# Antibody Fv variants at the surface of a bacterial glyoxalase

Target, a bacterial glyoxalase (possibly a single domain): MKKKFDKIDHIAIQVKNVKDSLNWYLKNFKCEEIYSDDTWAFLRFNNTKLALVTNIQHPPHFAILDKKINSNQKNVVKHRDNSISKYISDLDGNFIELIKYED

Starting Fv, heavy chain (HC) and light chain (LC): VH: QVQLQQSGAELVRPGTSVKMSCKAAGYTSTYLAIGWIKQRPGHGLEWIGDINTRNGVANYNEKFKVKATLTADTSSVTAYMQLSSLTSEDSAIYYCTREGDYGADYWGQGTLVTVSA VL: DIVMTQSPSSLAMSVGQKVTLSCKSSQSLASKVFKNYYLAWYQQKPGQSPKMLVYFAQYPASGVPDRFIGSGSGTDFTLTISSVQAEDLADYFCQQSDDYTLTFGAGTKLELK

This is the structural model for those sequences.
């Protein structure tokens, strides 16, 4: 069974201050806070998630669900939310996270 | 404000088991894993493993895979650790932590386990 | 597992002196993608739980006094206390989070003369 299109798991945008931006998004949009600390925040929207990241922790990126990645591949990282991922760059240097959950 | 509250001290005999708890309080405590760390004098800090209270998935340091069993109650946001076949080597303070990519930013108060013959 | 080596194992200092603690990892802690290092420093005062002082090698955790300065890169990291205070009597641990299996240094005990 083939998927017709890949799925975007989340989008990460860079902000100057996580708390201020989080409050702004919660006030201006119908979204739900999943997680936050001083360095990043994660918001649930109906069809995807939005990460608010600082420049000290993450560059801007978007993430694509990729069932083919595994822990044996080069540059794959296991995360504390039970996901594994790796980053690639497009032709212009934009970061894309290839991510798989529950492995 | 995130707080991790651990169960009280345990005085137990060799060969038995002990189960301790770590209850997370605070808005965002369920997203990241709850880790467990052993501290004995002269042995420093040793990471035992972690568990995500959202889905109950546990990860173990291979050194502790037989000794420790991690479970969670997702409704109460509580992580549990059971230590089996206790010996004097298991006498330690056990901490639970909230784990992020940058390390453990919140620590429980610790649970003292004393294994006495 | 990544081995973390701290030095010195203990150090006695007077109030107001500058202290530099060393932590070395068996492999680079550099992020493959981001401009940071997966190294944290913790302070543990007698009878207390550890408290995070520094994350990503150089950023102070919330509420940490300005005298605590993390630095370093690659495999070599330092924690500097620019002017030691009486309340800084503690054990100090470094910890890597580059690997999923977290490992700690053996610690440095700071004593006041």
């Amino acid at each position: 069974m083939k998927k017709k299109f890949d799925k975007i798991d989340h989008i990460a945008i860079q902000v100057k201050n996580v708390k201020d931006s989080l409050n702004w998004y919660l006030k201006n949009f119908k979204c739900e806070e999943i997680y936050s600390d001083d360095t990043w925040a994660f918001l649930r929207f109906n069809n995807t998630k939005l990460a608010l990241v600082t420049n000290i922790q993450h560059p801007p990126h978007f993430a694509i669900l990729d069932k083919k990645i595994n822990s044996n591949q080069k540059n794959v990282v296991k995360h504390r939310d039970n996901s594994i991922s790796k980053y690639i760059s497009d032709l212009d240097g934009n970061f894309i996270e290839l991510i798989k959950y529950e492995d | 404000q995130v707080q991790l509250q651990q169960s009280g001290a345990e005085l137990v005999r060799p060969g038995t088991s002990v189960k301790m708890s770590c209850k997370a309080a605070g808005y965002t405590s369920t997203y990241l894993a709850i880790g467990w760390i052993k501290q004995r004098p002269g042995h420093g800090l040793e990471w035992i493993g972690d568990i995500n209270t959202r889905n109950g998935v546990a990860n173990y340091n291979e050194k502790f895979k037989v000794k420790a069993t991690l479970t969670a109650d997702t409704s109460s946001v509580t992580a549990y650790m059971q230590l089996s076949s206790l010996t004097s080597e298991d006498s330690a303070i056990y901490y639970c932590t909230r784990e992020g990519d940058y390390g453990a930013d919140y620590w429980g108060q610790g649970t003292l386990v004393t294994v006495s013959a | 597992d990544i081995v973390m080596t701290q030095s010195p194992s203990s150090l006695a200092m007077s109030v107001g002196q500058k202290v530099t603690l060393s932590c070395k990892s068996s492999q680079s802690l550099a992020s493959k993608v981001f401009k940071n290092y997966y190294l944290a420093w913790y302070q543990q005062k007698p009878g207390q739980s550890p408290k995070m002082l520094v994350y990503f090698a150089q950023y102070p955790a919330s509420g940490v006094p300005d005298r605590f300065i993390g630095s370093g890169s690659g495999t070599d990291f330092t924690l500097t206390i620019s002017s030691v205070q009486a309340e800084d009597l503690a054990d100090y641990f470094c910890q890597q989070s580059d690997d999923y299996t977290l490992t700690f240094g053996a610690g440095t005990k700071l004593e006041l003369k």

The site comprised the strand and loop from Glu32 to Thr39, the Asn55–Pro59 loop and the Lys78–Asn82 segment, with nearby residues including Tyr87 and Phe95. Initially, Arg80 formed salt bridges with HC Asp50 and HC Glu99. Numbering is sequential along each chain, and residues without an HC or LC label belong to the target.

All structures and binding effects were predicted by computation, and none was measured. Each variant was built on and compared with the template, the best design up to that point.

## The heavy-chain loops and CDR-L2

HC T28Y/N59R with LC F56N was strongly disfavored by the calculation and gave no reliable pose. In the template, HC Thr28 had no steady contact, HC Asn59 hydrogen-bonded to Lys78, and LC Phe56 lay against Gln57. Placing arginine beside Lys78 or removing the aromatic ring could have been costly, but these effects were not separated.

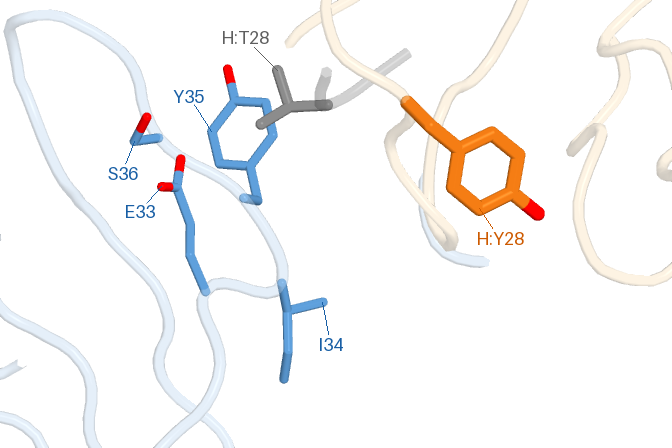
HC T28Y, overlaid on the earlier design's pose near Glu33–Ser36, with the old side chain gray, the new one orange and target residues blue, as in all close-ups. Here and below, any dashes link polar atoms that lie close in one sampled model; the discussion ignores those that don't recur across predictions.

HC G100T, in CDR-H3, was computed to be favorable and became the template. Glycine had only grazed Arg80, whereas threonine packed against Asp37. Hydrogen bonds also appeared from HC Asp101 to Gln57 and from HC Tyr102 to the Asp38 backbone, suggesting that the small, branched residue helped settle the loop.

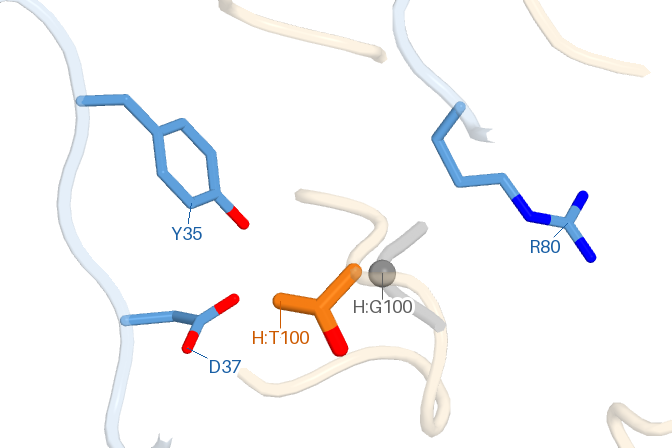
HC G100T with Tyr35, Asp37 and Arg80.

HC S29N/A33S with LC F56W came out far behind in the prediction, without a dependable docking arrangement. HC Ser29 had bonded to the Ile34 backbone, HC Ala33 had rested on Arg80, and LC Phe56 had contacted Thr39, Ile56 and Gln57. All three replacements were larger, so crowding was plausible, although no single mutation could be blamed.

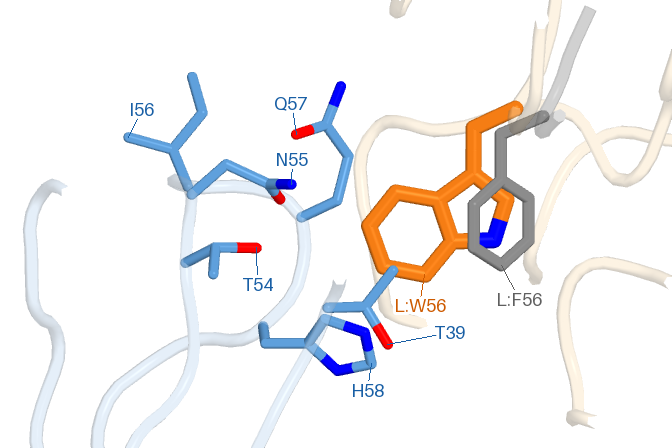
LC F56W with Thr39 and Thr54–His58.

HC N52A, in CDR-H2, was computed to be neutral and was not retained. Alanine packed against Asp81 in place of asparagine's hydrogen bond to the Arg80 backbone, so that bond appeared dispensable. Elsewhere, gains such as a bond from HC Tyr31 to Lys49 accompanied losses such as the bond from HC Asp101 to the Arg80 backbone.

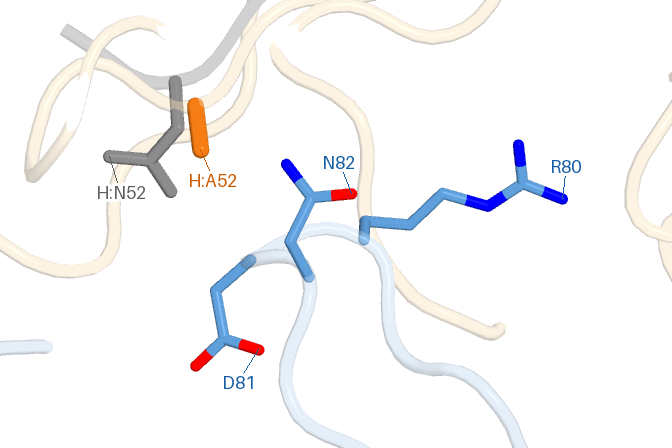
HC N52A with Arg80, Asp81 and Asn82.

## CDR-L1 and CDR-H3

The calculation heavily disfavored LC F34R/N36D/F56Y, for which the binding mode was uncertain. LC Phe34 had covered Gln57, His58 and Pro59, LC Asn36 had bonded to the Ile56 backbone, and LC Phe56 had packed nearby. Two new charges and a hydroxyl may have suited this largely uncharged patch poorly; aspartate also lacks asparagine's hydrogen-bond donor.

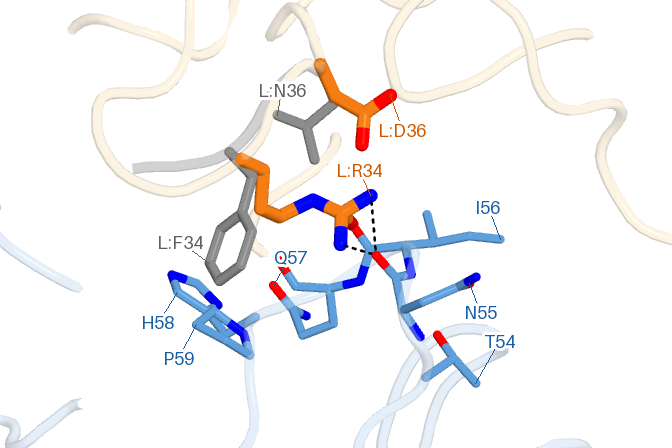
LC F34R/N36D with Thr54–Pro59.

HC T100K was computed to be highly unfavorable. Threonine's packing on Asp37 gave way to a complex that could not be modelled with confidence. Although lysine might have paired with that aspartate, it was probably too long for the space, or was repelled by nearby Arg80.

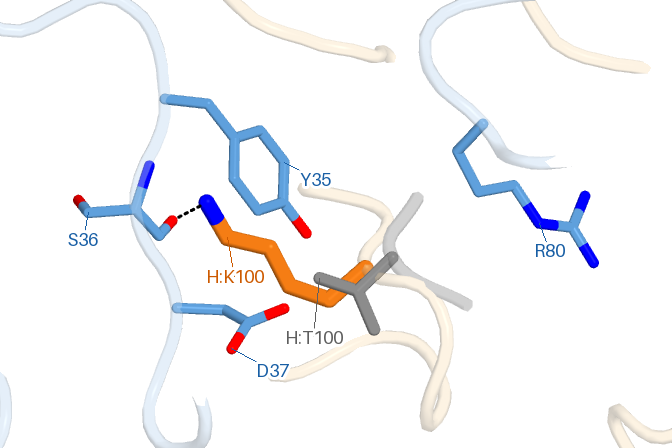
HC T100K with Tyr35–Asp37 and Arg80.

LC F34Y came out level in the prediction, leaving the template unchanged. Tyrosine covered Gln57, His58 and Pro59 as phenylalanine had, and its hydroxyl found no new partner. A distant salt bridge between HC Arg54 and Asp103 was lost without evident cost.

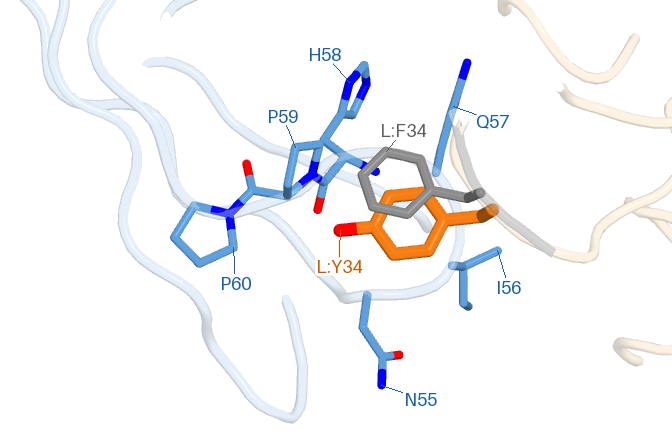
LC F34Y with Asn55–Pro60.

HC D101E was neither favored nor disfavored by the calculation and was set aside. The longer acid kept the hydrogen bonds to His79 and the Arg80 backbone, while exchanging the bond to Gln57 for packing against Gln57 and His79. Either length apparently fitted.

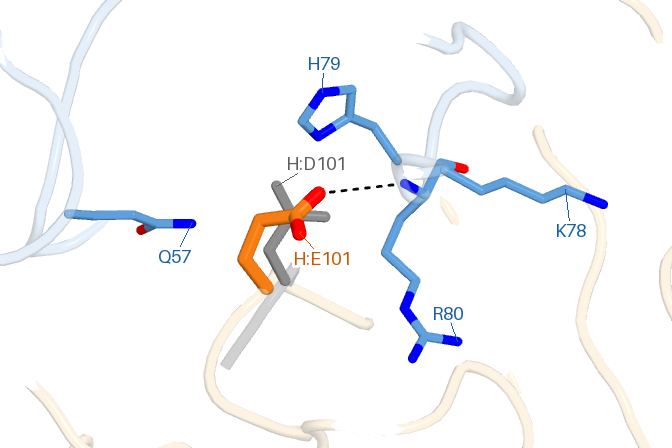
HC D101E with Gln57 and Lys78–Arg80.

## Around Lys78 and the Ser36–Thr39 stretch

HC N59Q with LC K32Q/Y100E came out behind in the prediction. HC Gln59 lost asparagine's bonds to Lys78 and Asn82, and LC Gln32 merely brushed Asn75, where lysine had engaged Asn75, Val76 and Val77. LC Glu100 gained a salt bridge to Lys78 and kept its backbone bond to Arg80, but gave up tyrosine's packing on Arg80. The new ion pair seemingly could not offset the combined losses.

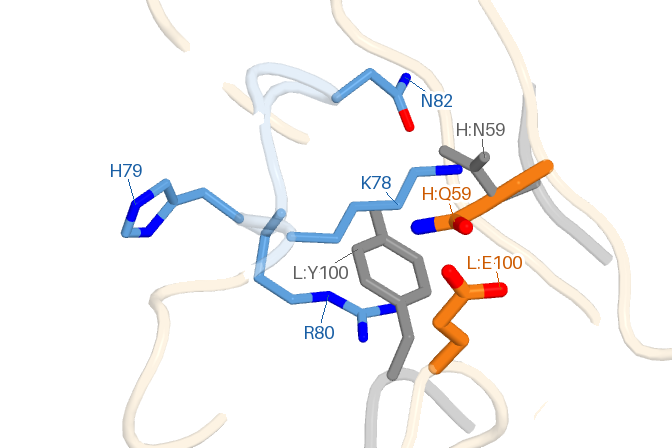
LC Y100E and HC N59Q with Lys78–Arg80 and Asn82.

The framework mutation LC Y55I was favored by the calculation and was carried forward. Tyrosine had packed against Asp38 and Thr39, which isoleucine scarcely reached. The LC Ser62 backbone gained a hydrogen bond to Asp38, while HC Asn52 and HC Asn55 lost bonds to the Arg80 and Glu102 backbones, respectively. Removing the ring may have let the Asp38 loop sit more comfortably, though the contacts alone did not explain the gain.

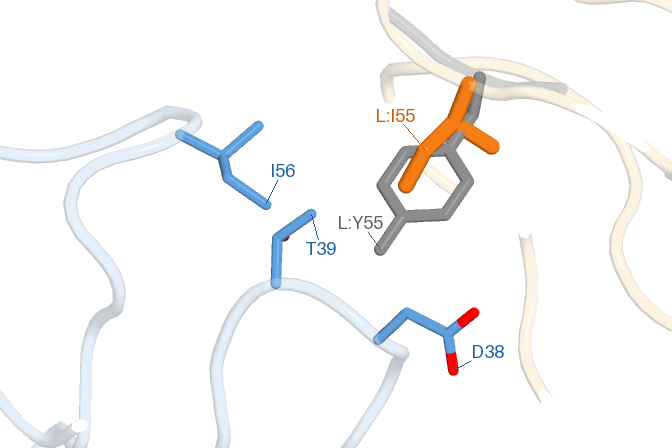
LC Y55I with Asp38, Thr39 and Ile56.

HC R98Y, at the base of CDR-H3, was computed to be unfavorable. Tyrosine preserved arginine's bond to the Ser36 backbone, and CDR-H2 gained bonds to the Arg80 and Asp81 backbones. However, HC Asp105 now lay close to Asp38, suggesting that arginine's positive charge had helped balance this acidic region.

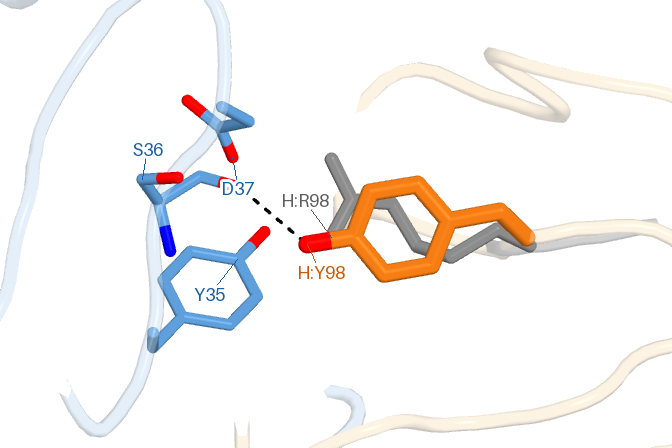
HC R98Y with Tyr35, Ser36 and Asp37.

## The Arg80–Asn82 segment and its neighbors

HC N52E made no appreciable difference in the prediction and was not adopted. Like asparagine in this template, glutamate made only glancing contact with Arg80–Asn82, and it formed no salt bridge. New contacts from HC Ser29 to Glu33 and from HC Tyr31 to Arg80 brought no net benefit.

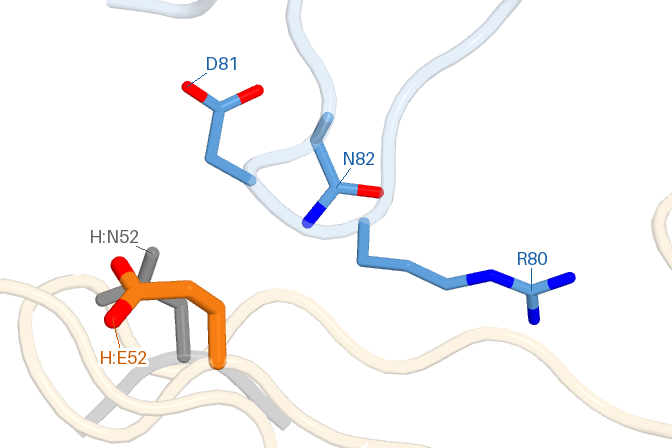
HC N52E with Arg80, Asp81 and Asn82.

HC Y31R, in CDR-H1, also came out even with the template, which was kept. Arginine retained tyrosine's packing on Ile34 and Tyr35, reached Phe42, and replaced packing on Asp81 with a salt bridge. Its approach to the like-charged Lys49 may have cancelled that advantage.

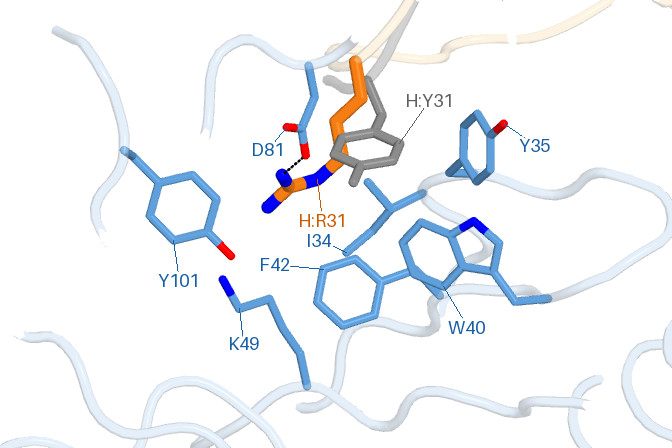
HC Y31R with Ile34, Tyr35, Phe42, Lys49 and Asp81.

The calculation disfavored HC Y102I. Tyrosine had packed on Asp37 and Thr39 and bonded to the Asp38 backbone, whereas isoleucine held no lasting contact. HC Ala33 also lost its packing on Arg80. A shorter, nonpolar side chain apparently could not replace the ring and its hydroxyl.

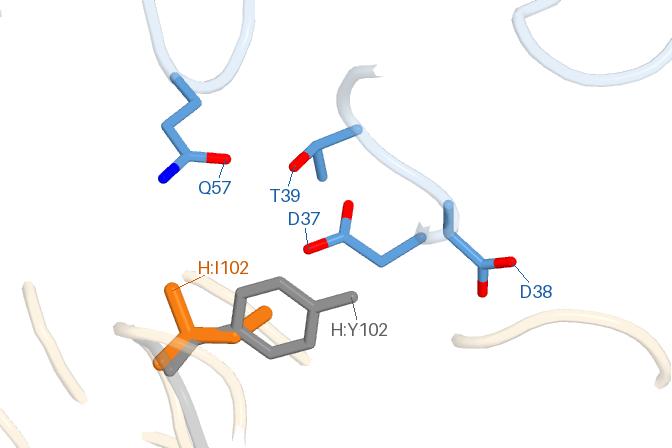
HC Y102I with Asp37–Thr39 and Gln57.

HC N52A/V57I with LC F34M came out far ahead in the prediction and became the template. HC Ala52, like the asparagine before it, hardly touched the target. HC Ile57 kept valine's contact with Asn82 and also reached Glu102. LC Met34 retained phenylalanine's packing on Gln57–Pro59 and exchanged Tyr87 for Asn55, while LC Val33 gained contact with Pro59. The longer isoleucine and flexible methionine may have improved the fit, but neither was tested alone, and HC N52A had been neutral on an earlier template.

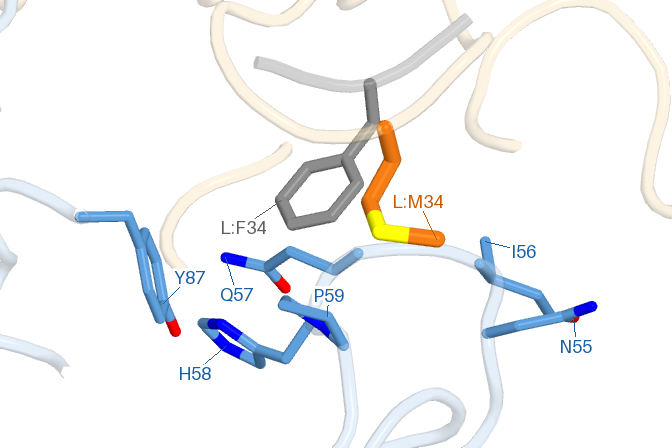
LC F34M with Asn55–Pro59 and Tyr87.

## The interface as a whole

The best design carried HC N52A/V57I/G100T and LC F34M/Y55I. It came out far ahead of the starting Fv in the prediction, with a confidently modelled interface.

Final sequence: VH: QVQLQQSGAELVRPGTSVKMSCKAAGYTSTYLAIGWIKQRPGHGLEWIGDIATRNGIANYNEKFKVKATLTADTSSVTAYMQLSSLTSEDSAIYYCTRETDYGADYWGQGTLVTVSA VL: DIVMTQSPSSLAMSVGQKVTLSCKSSQSLASKVMKNYYLAWYQQKPGQSPKMLVIFAQYPASGVPDRFIGSGSGTDFTLTISSVQAEDLADYFCQQSDDYTLTFGAGTKLELK

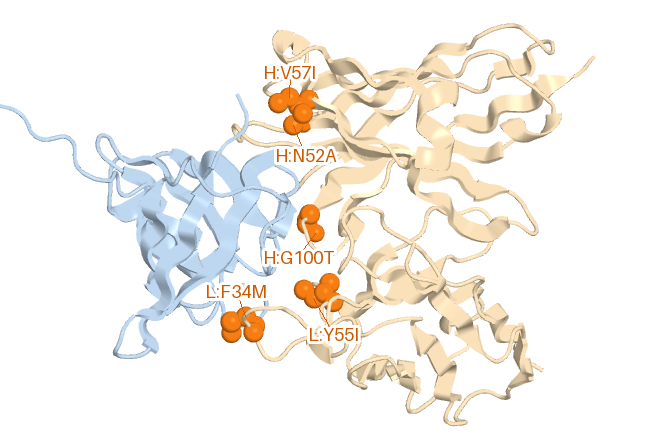
The final complex, with the target pale blue, the binder pale orange and side chains that differ from the start as orange spheres.

The predictions favored an interface centered on Arg80, paired with the acids HC Asp50 and HC Glu99 and enclosed by HC Tyr31, HC Ala33, LC Tyr100 and LC Leu102, although most of these were not varied individually. Along Ser36–Thr39, they favored arginine at HC 98, compact threonine at HC 100, tyrosine at HC 102 and isoleucine over tyrosine at LC 55. Either acid served at HC 101, and HC 52 tolerated all the residues tried.

The best model met the Asn55–Pro59 loop with hydrophobic LC Val33, LC Met34 and LC Phe56, plus a hydrogen bond from LC Asn36. HC Ile57 and HC Asn59 engaged Asn82. The calculations argued against lysine at HC 100, tyrosine at HC 98 and isoleucine at HC 102. Every variant that altered HC Asn59 or LC Phe56 also fell behind, but always with other mutations present, so the case for preserving those two was less certain.